# Side-chain changes in an antibody Fv directed at YjbR

The surface covered on the YjbR protein from Sphingomonadales centred on a helix near the N terminus, together with the following loop and strand and a helical patch near the C terminus. The binder was an antibody Fv with a heavy chain (HC) and a light chain (LC), each numbered sequentially. All structures and binding outcomes described here came from computational prediction rather than measurement.

Target: MKDWAAVADYALSLPETEASTSYGQPAIKTRGKMFVSTGHVDGSFHVRSPHDEKAVLIATDPDSFWQTAHYETWPGLLVRYGTHDPERVACVIARAWWDQASARQRKAYGDRP

Starting binder: VH: QVQLQESGPGLVAPSQSLSITCTVSGFSLTLYAVNWVRQPPGKGLEWLGMINVRGETNYNSALKSRLSISKDNSKSQVFLKMNSLHTDDTARYYCARVGYLALGYWGQGTTLTVSS VL: DIVLTQSPASLSASVGETVTITCRASGNVLDILAWYQQKQGKSPQLLVYYASNLADGVPSRFSGSGSGTQYSLKINSLQPDDFGSYYCQHVTGRAATFGGGTKLEIK

Each round was compared with the baseline, the best design up to that point.

## The LC framework

In round 1, LC Y49H was predicted to make the Fv a much looser binder than the baseline. LC Tyr49 had hydrogen-bonded to target Asp3 and packed against Ala5. The shorter histidine gave no reliable pose and was dropped.

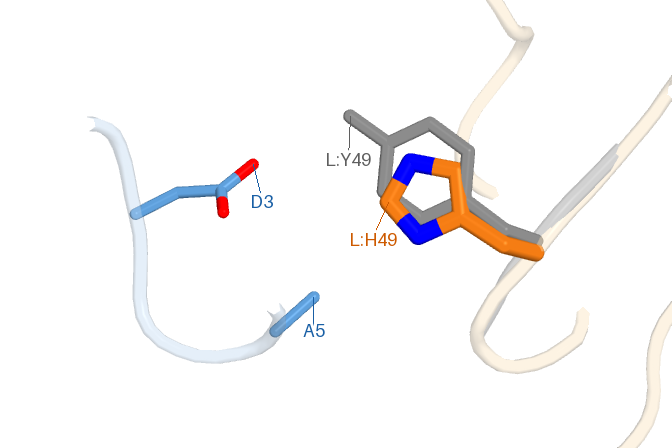
LC Y49H, overlaid on the baseline pose near target Asp3 and Ala5, with the old side chain gray, the new one orange and target residues blue. The close-ups each come from a single predicted structure, whose polar contacts are dashed; some don't hold up in repeat predictions, and the text doesn't count them.

Round 2 introduced LC Y49F, and predicted affinity fell sharply. Phenylalanine kept the ring but lacked the hydroxyl, and the model could not place the complex with confidence. This suggested that the bond to Asp3 mattered in the starting design.

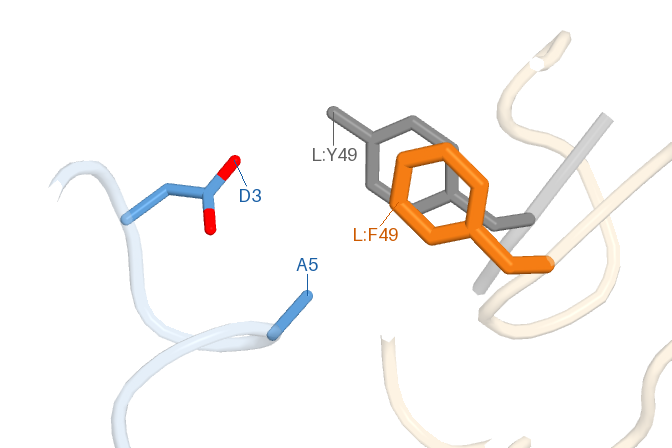
LC Y49F near target Asp3 and Ala5.

In the round 3 simulations, the LC Y49I variant was predicted to bind far less favorably. Isoleucine offered neither ring nor hydroxyl, and the pose was again uncertain. Tyrosine stayed, apparently alone among these residues in combining reach with hydrogen bonding.

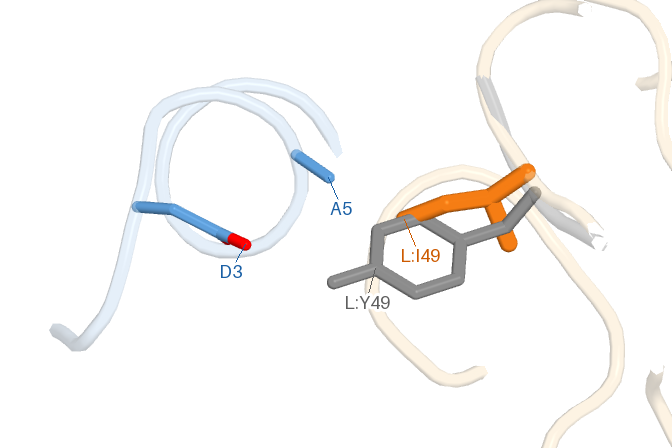
LC Y49I, overlaid on the baseline pose near target Asp3 and Ala5.

## The HC loops and their LC neighbours

The predicted effect of HC R54A + LC R94I, in round 4, was strongly positive. In CDR-H2, Arg54 had packed on target Pro15 and Tyr109 and hydrogen-bonded to the backbone of Ala108 and Tyr109. Alanine kept the packing without those bonds, and HC Asn52 gained contact with Pro15. In CDR-L3, Arg94 had grazed target Thr17, whereas isoleucine made no lasting contact. Shedding bulk or positive charge may have helped, but neither change could be credited alone. Both entered the baseline.

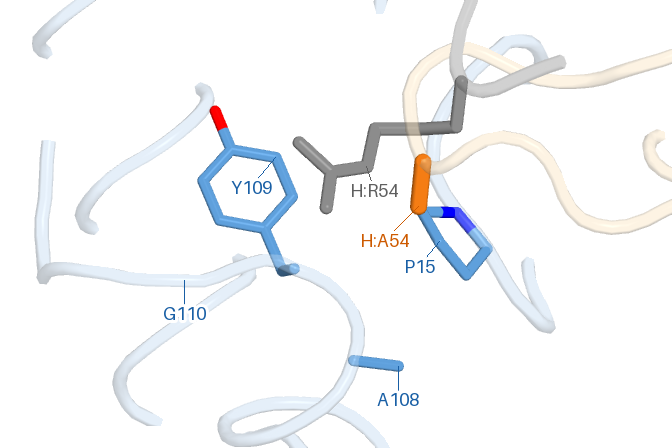
HC R54A near target Pro15, Ala108, Tyr109 and Gly110.

Round 5 assessed HC Y100Q, whose modelled binding was about on par with the baseline. This CDR-H3 residue hydrogen-bonded to target Asp9 through its backbone, which glutamine did equally. The ring seemed dispensable, but the baseline was unchanged.

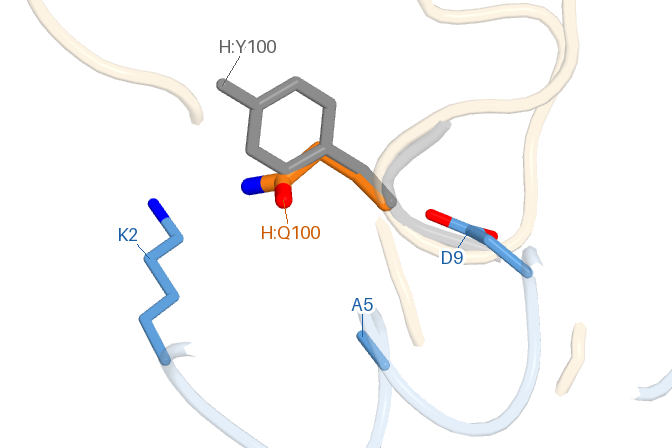
HC Y100Q near target Lys2, Ala5 and Asp9.

Adding HC Y32R + LC Y49N in round 6 was expected to make binding much weaker. HC Tyr32, in CDR-H1, had packed on target Asp9 and Tyr10, while LC Tyr49 by then only brushed Asp3. No dependable pose emerged, the two changes could not be separated, and both were discarded.

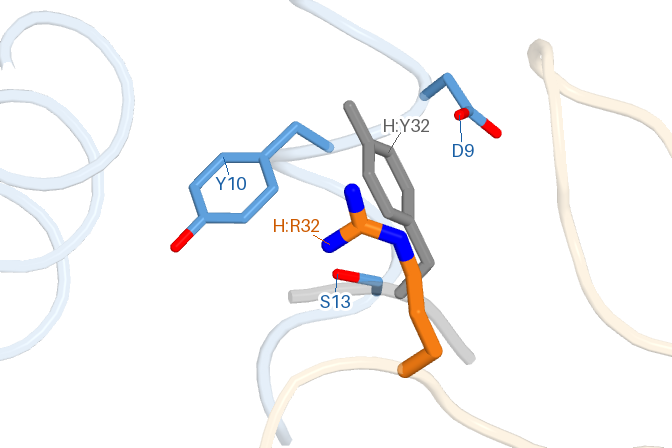
HC Y32R near target Asp9, Tyr10 and Ser13.

In round 7, HC L31M was predicted to make the Fv a tighter binder. Both side chains packed on target Tyr10 from CDR-H1, so the contacts alone did not explain the gain. Flexible, sulfur-containing methionine may have fitted the aromatic ring better. It was carried forward.

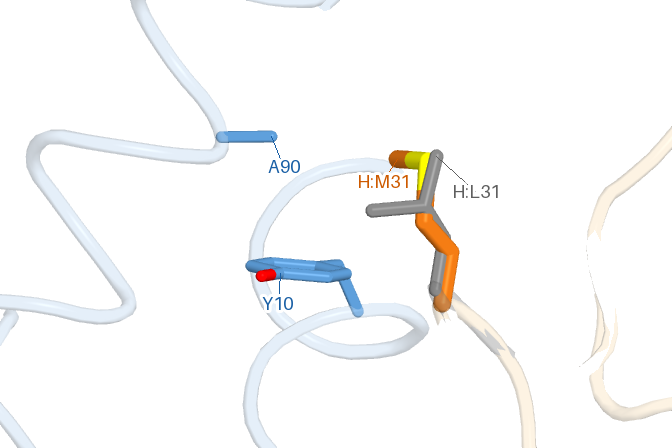
HC L31M near target Tyr10 and Ala90.

Round 8 modified the binder through HC Y32T, and computed affinity dropped steeply. Threonine gave up the packing on target Asp9 and Tyr10 and only skimmed Ser13. HC Ala33 lost its backbone hydrogen bond and packing with Ser13, and HC Asn52 left Pro15, although LC Tyr49 regained Ala5. Tyr32, which was retained, thus appeared to help seat its neighbours.

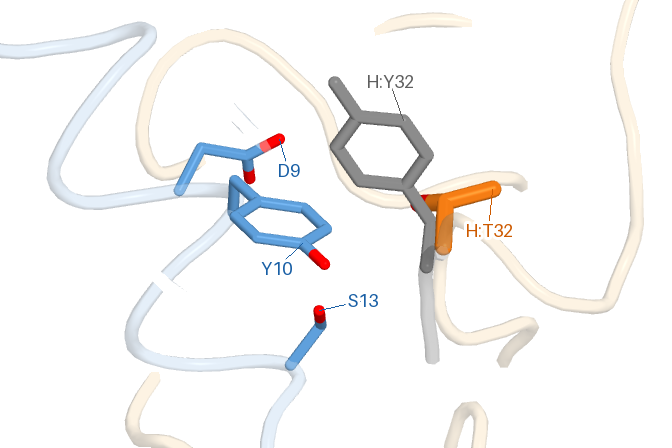
HC Y32T near target Asp9, Tyr10 and Ser13.

## The second CDR of each chain

In the round 9 simulations, the LC Y50M variant was predicted to bind less favorably. Tyr50, in CDR-L2, had packed on target Trp4, whereas methionine made only glancing contact with Ala5. A flat ring probably suited this edge better, and added packing of HC Ala54 on target Tyr109 did not compensate. Tyrosine was kept.

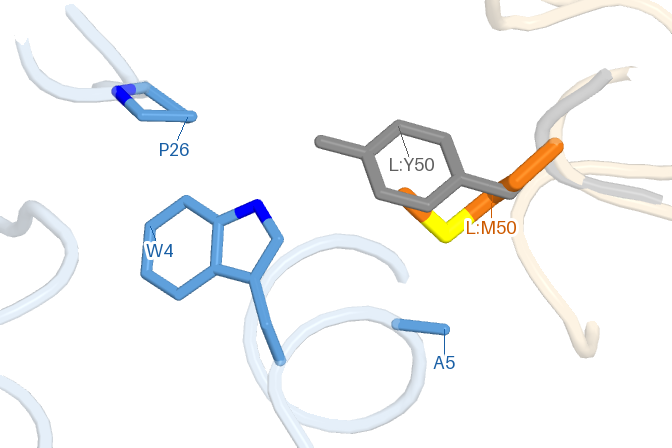
LC Y50M near target Trp4, Ala5 and Pro26.

The predicted effect of HC V53Y, in round 10, was strongly negative. Val53 had packed on target Ser13 and Leu14 and shared a backbone-to-backbone hydrogen bond with Ser13. So close an approach probably left no room for tyrosine, which gave no trustworthy pose and was rejected.

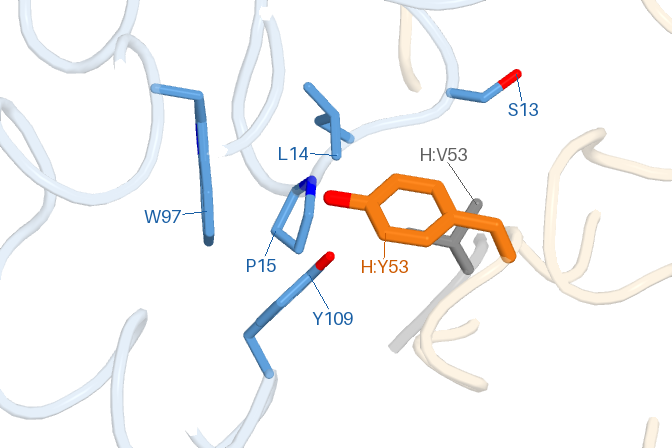
HC V53Y, overlaid on the baseline pose near target Ser13, Leu14, Pro15, Trp97 and Tyr109.

## CDR-H1, CDR-H3 and the adjoining LC

Round 11 assessed HC Y32D + HC G99Q, whose modelled binding was far weaker than the baseline's. Tyr32 had lain against target Asp9 and Tyr10, and Gly99 had just reached Asp9. Charge repulsion from aspartate or crowding by glutamine was plausible, but the pose was too uncertain to tell. Neither change was kept.

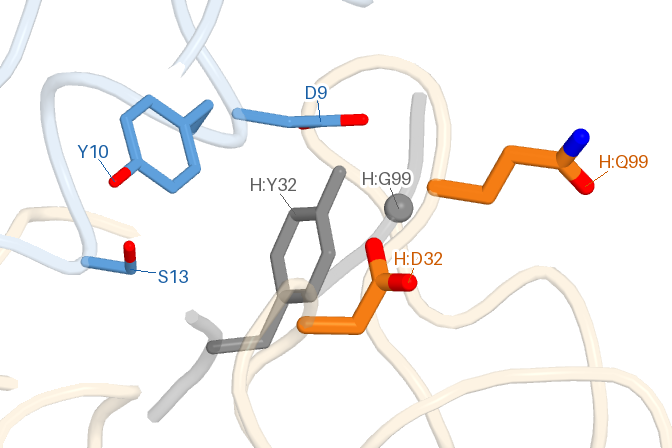
HC Y32D + HC G99Q near target Asp9, Tyr10 and Ser13.

Adding HC Y100K in round 12 was expected to weaken binding greatly. The pose shifted and the backbone bond to target Asp9 vanished, leaving lysine without a stable contact. HC Tyr32 also left Asp9 and Tyr10, and LC Tyr50 left Trp4. Since neutral glutamine had been tolerated, the positive charge was a possible cause. Tyr100 remained.

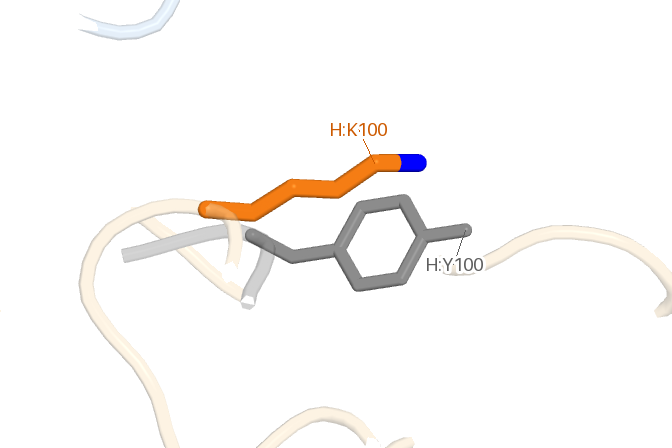
HC Y100K, with the baseline binder overlaid on the new pose and no target residue close enough to draw.

In round 13, LC D31N was predicted to make the Fv a tighter binder. Neither residue at this CDR-L1 position held a steady target contact, and LC Tyr50 lost its packing on Trp4, so the contacts did not account for the gain. Removing a negative charge may have acted indirectly. The change joined the baseline.

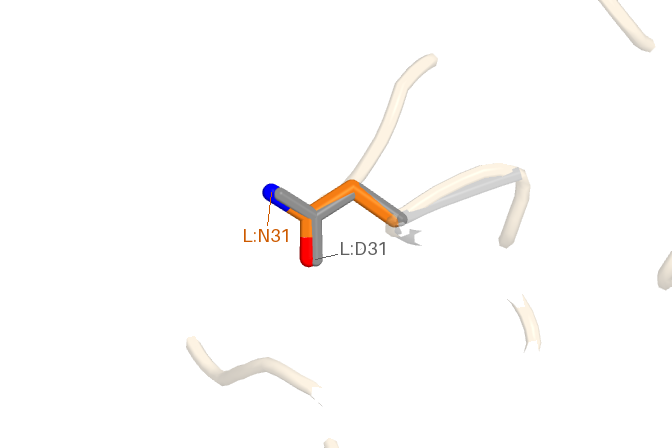
LC D31N, with no target residue close enough to draw.

Round 14 introduced HC Y32W + LC Y49R, and predicted affinity fell markedly. The changes replaced the tyrosine packed on target Asp9 and Tyr10 and the one lightly touching Asp3. The larger ring and the potential charge partner together yielded no credible pose, and both were dropped without their effects being separated.

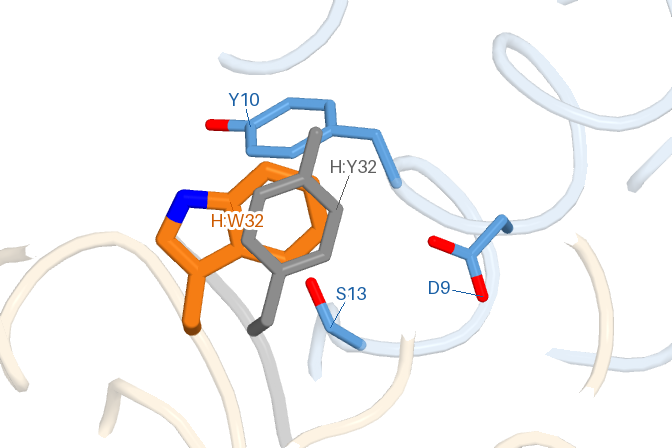
HC Y32W near target Asp9, Tyr10 and Ser13.

In the round 15 simulations, the HC Y32K + HC A33L variant was predicted to bind far less favorably. Lys32 formed a salt bridge with target Asp9 in place of the packing on Asp9 and Tyr10. Leu33 still packed on Ser13 but lacked alanine's backbone bond to it. HC Val53 lost its Ser13 bond and Leu14 contact, and HC Ala54 left Pro15. New packing by HC Tyr100 on target Lys2 and Ala6, and by HC Leu101 on Asp9, evidently did not offset this loosening of CDR-H2. The pair was discarded.

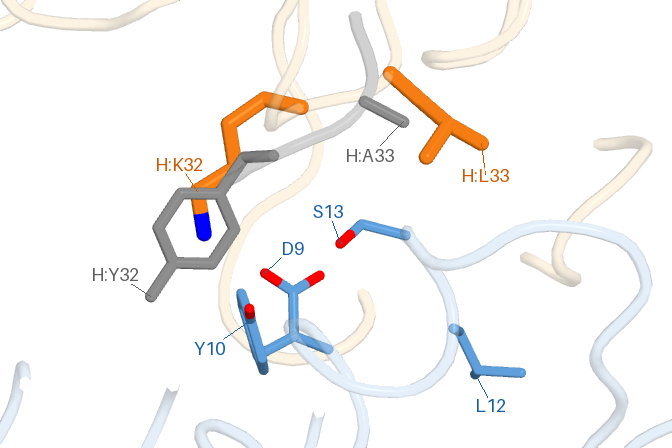
HC Y32K + HC A33L near target Asp9, Tyr10, Leu12 and Ser13.

The predicted effect of HC V98I, in round 16, was positive. Valine in CDR-H3 had only just reached target Asp9 and Ser13, whereas isoleucine packed on Asp9 and Leu12. Its extra carbon probably filled a small gap against the helix, and it was retained.

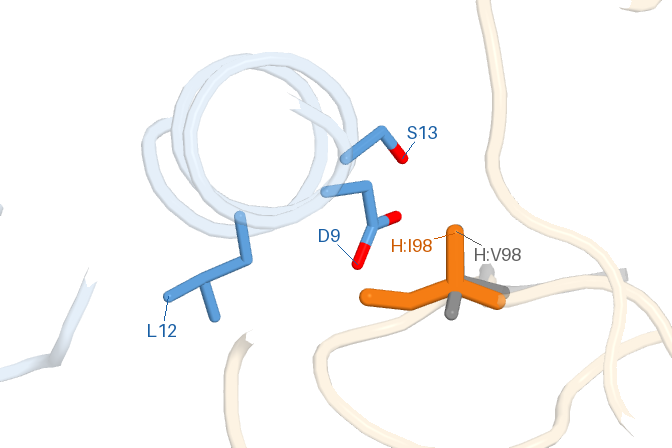
HC V98I near target Asp9, Leu12 and Ser13.

## The interface as a whole

The best design carried HC L31M + HC R54A + HC V98I + LC D31N + LC R94I. It had a confidently modelled interface and was predicted to bind far better than the start.

Final binder: VH: QVQLQESGPGLVAPSQSLSITCTVSGFSLTMYAVNWVRQPPGKGLEWLGMINVAGETNYNSALKSRLSISKDNSKSQVFLKMNSLHTDDTARYYCARIGYLALGYWGQGTTLTVSS VL: DIVLTQSPASLSASVGETVTITCRASGNVLNILAWYQQKQGKSPQLLVYYASNLADGVPSRFSGSGSGTQYSLKINSLQPDDFGSYYCQHVTGIAATFGGGTKLEIK

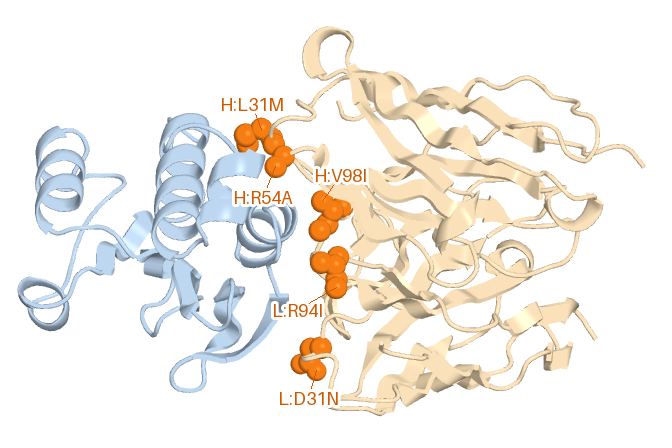
The final complex, with the target pale blue, the binder pale orange and side chains that differ from the start as orange spheres.

The predictions favored close packing along the target helix, with HC Met31 on Tyr10, HC Tyr32 on Asp9 and Tyr10, HC Ile98 on Asp9 and Leu12, and HC Leu101 on Ala5 and Ala8. Binder backbone supplied the hydrogen bonds, from HC positions 100 and 101 to Asp9 and from HC Ala33 and Val53 to Ser13. Compact residues at HC positions 33, 53 and 54 appeared to suit the approach to Ser13, Pro15 and Tyr109. HC Asn52 on Pro15, LC Leu30 on Ala19 and Ser20, and a salt bridge from HC Glu56 to target Arg104 completed the site, though these positions were never varied.

The models also preferred tyrosine at LC positions 49 and 50 and asparagine at LC position 31, despite their lack of firm final contacts, and accepted tyrosine or glutamine at HC position 100. They disfavored every variant that replaced HC Tyr32 or LC Tyr49, a bulky ring at HC position 53, and lysine at HC position 100.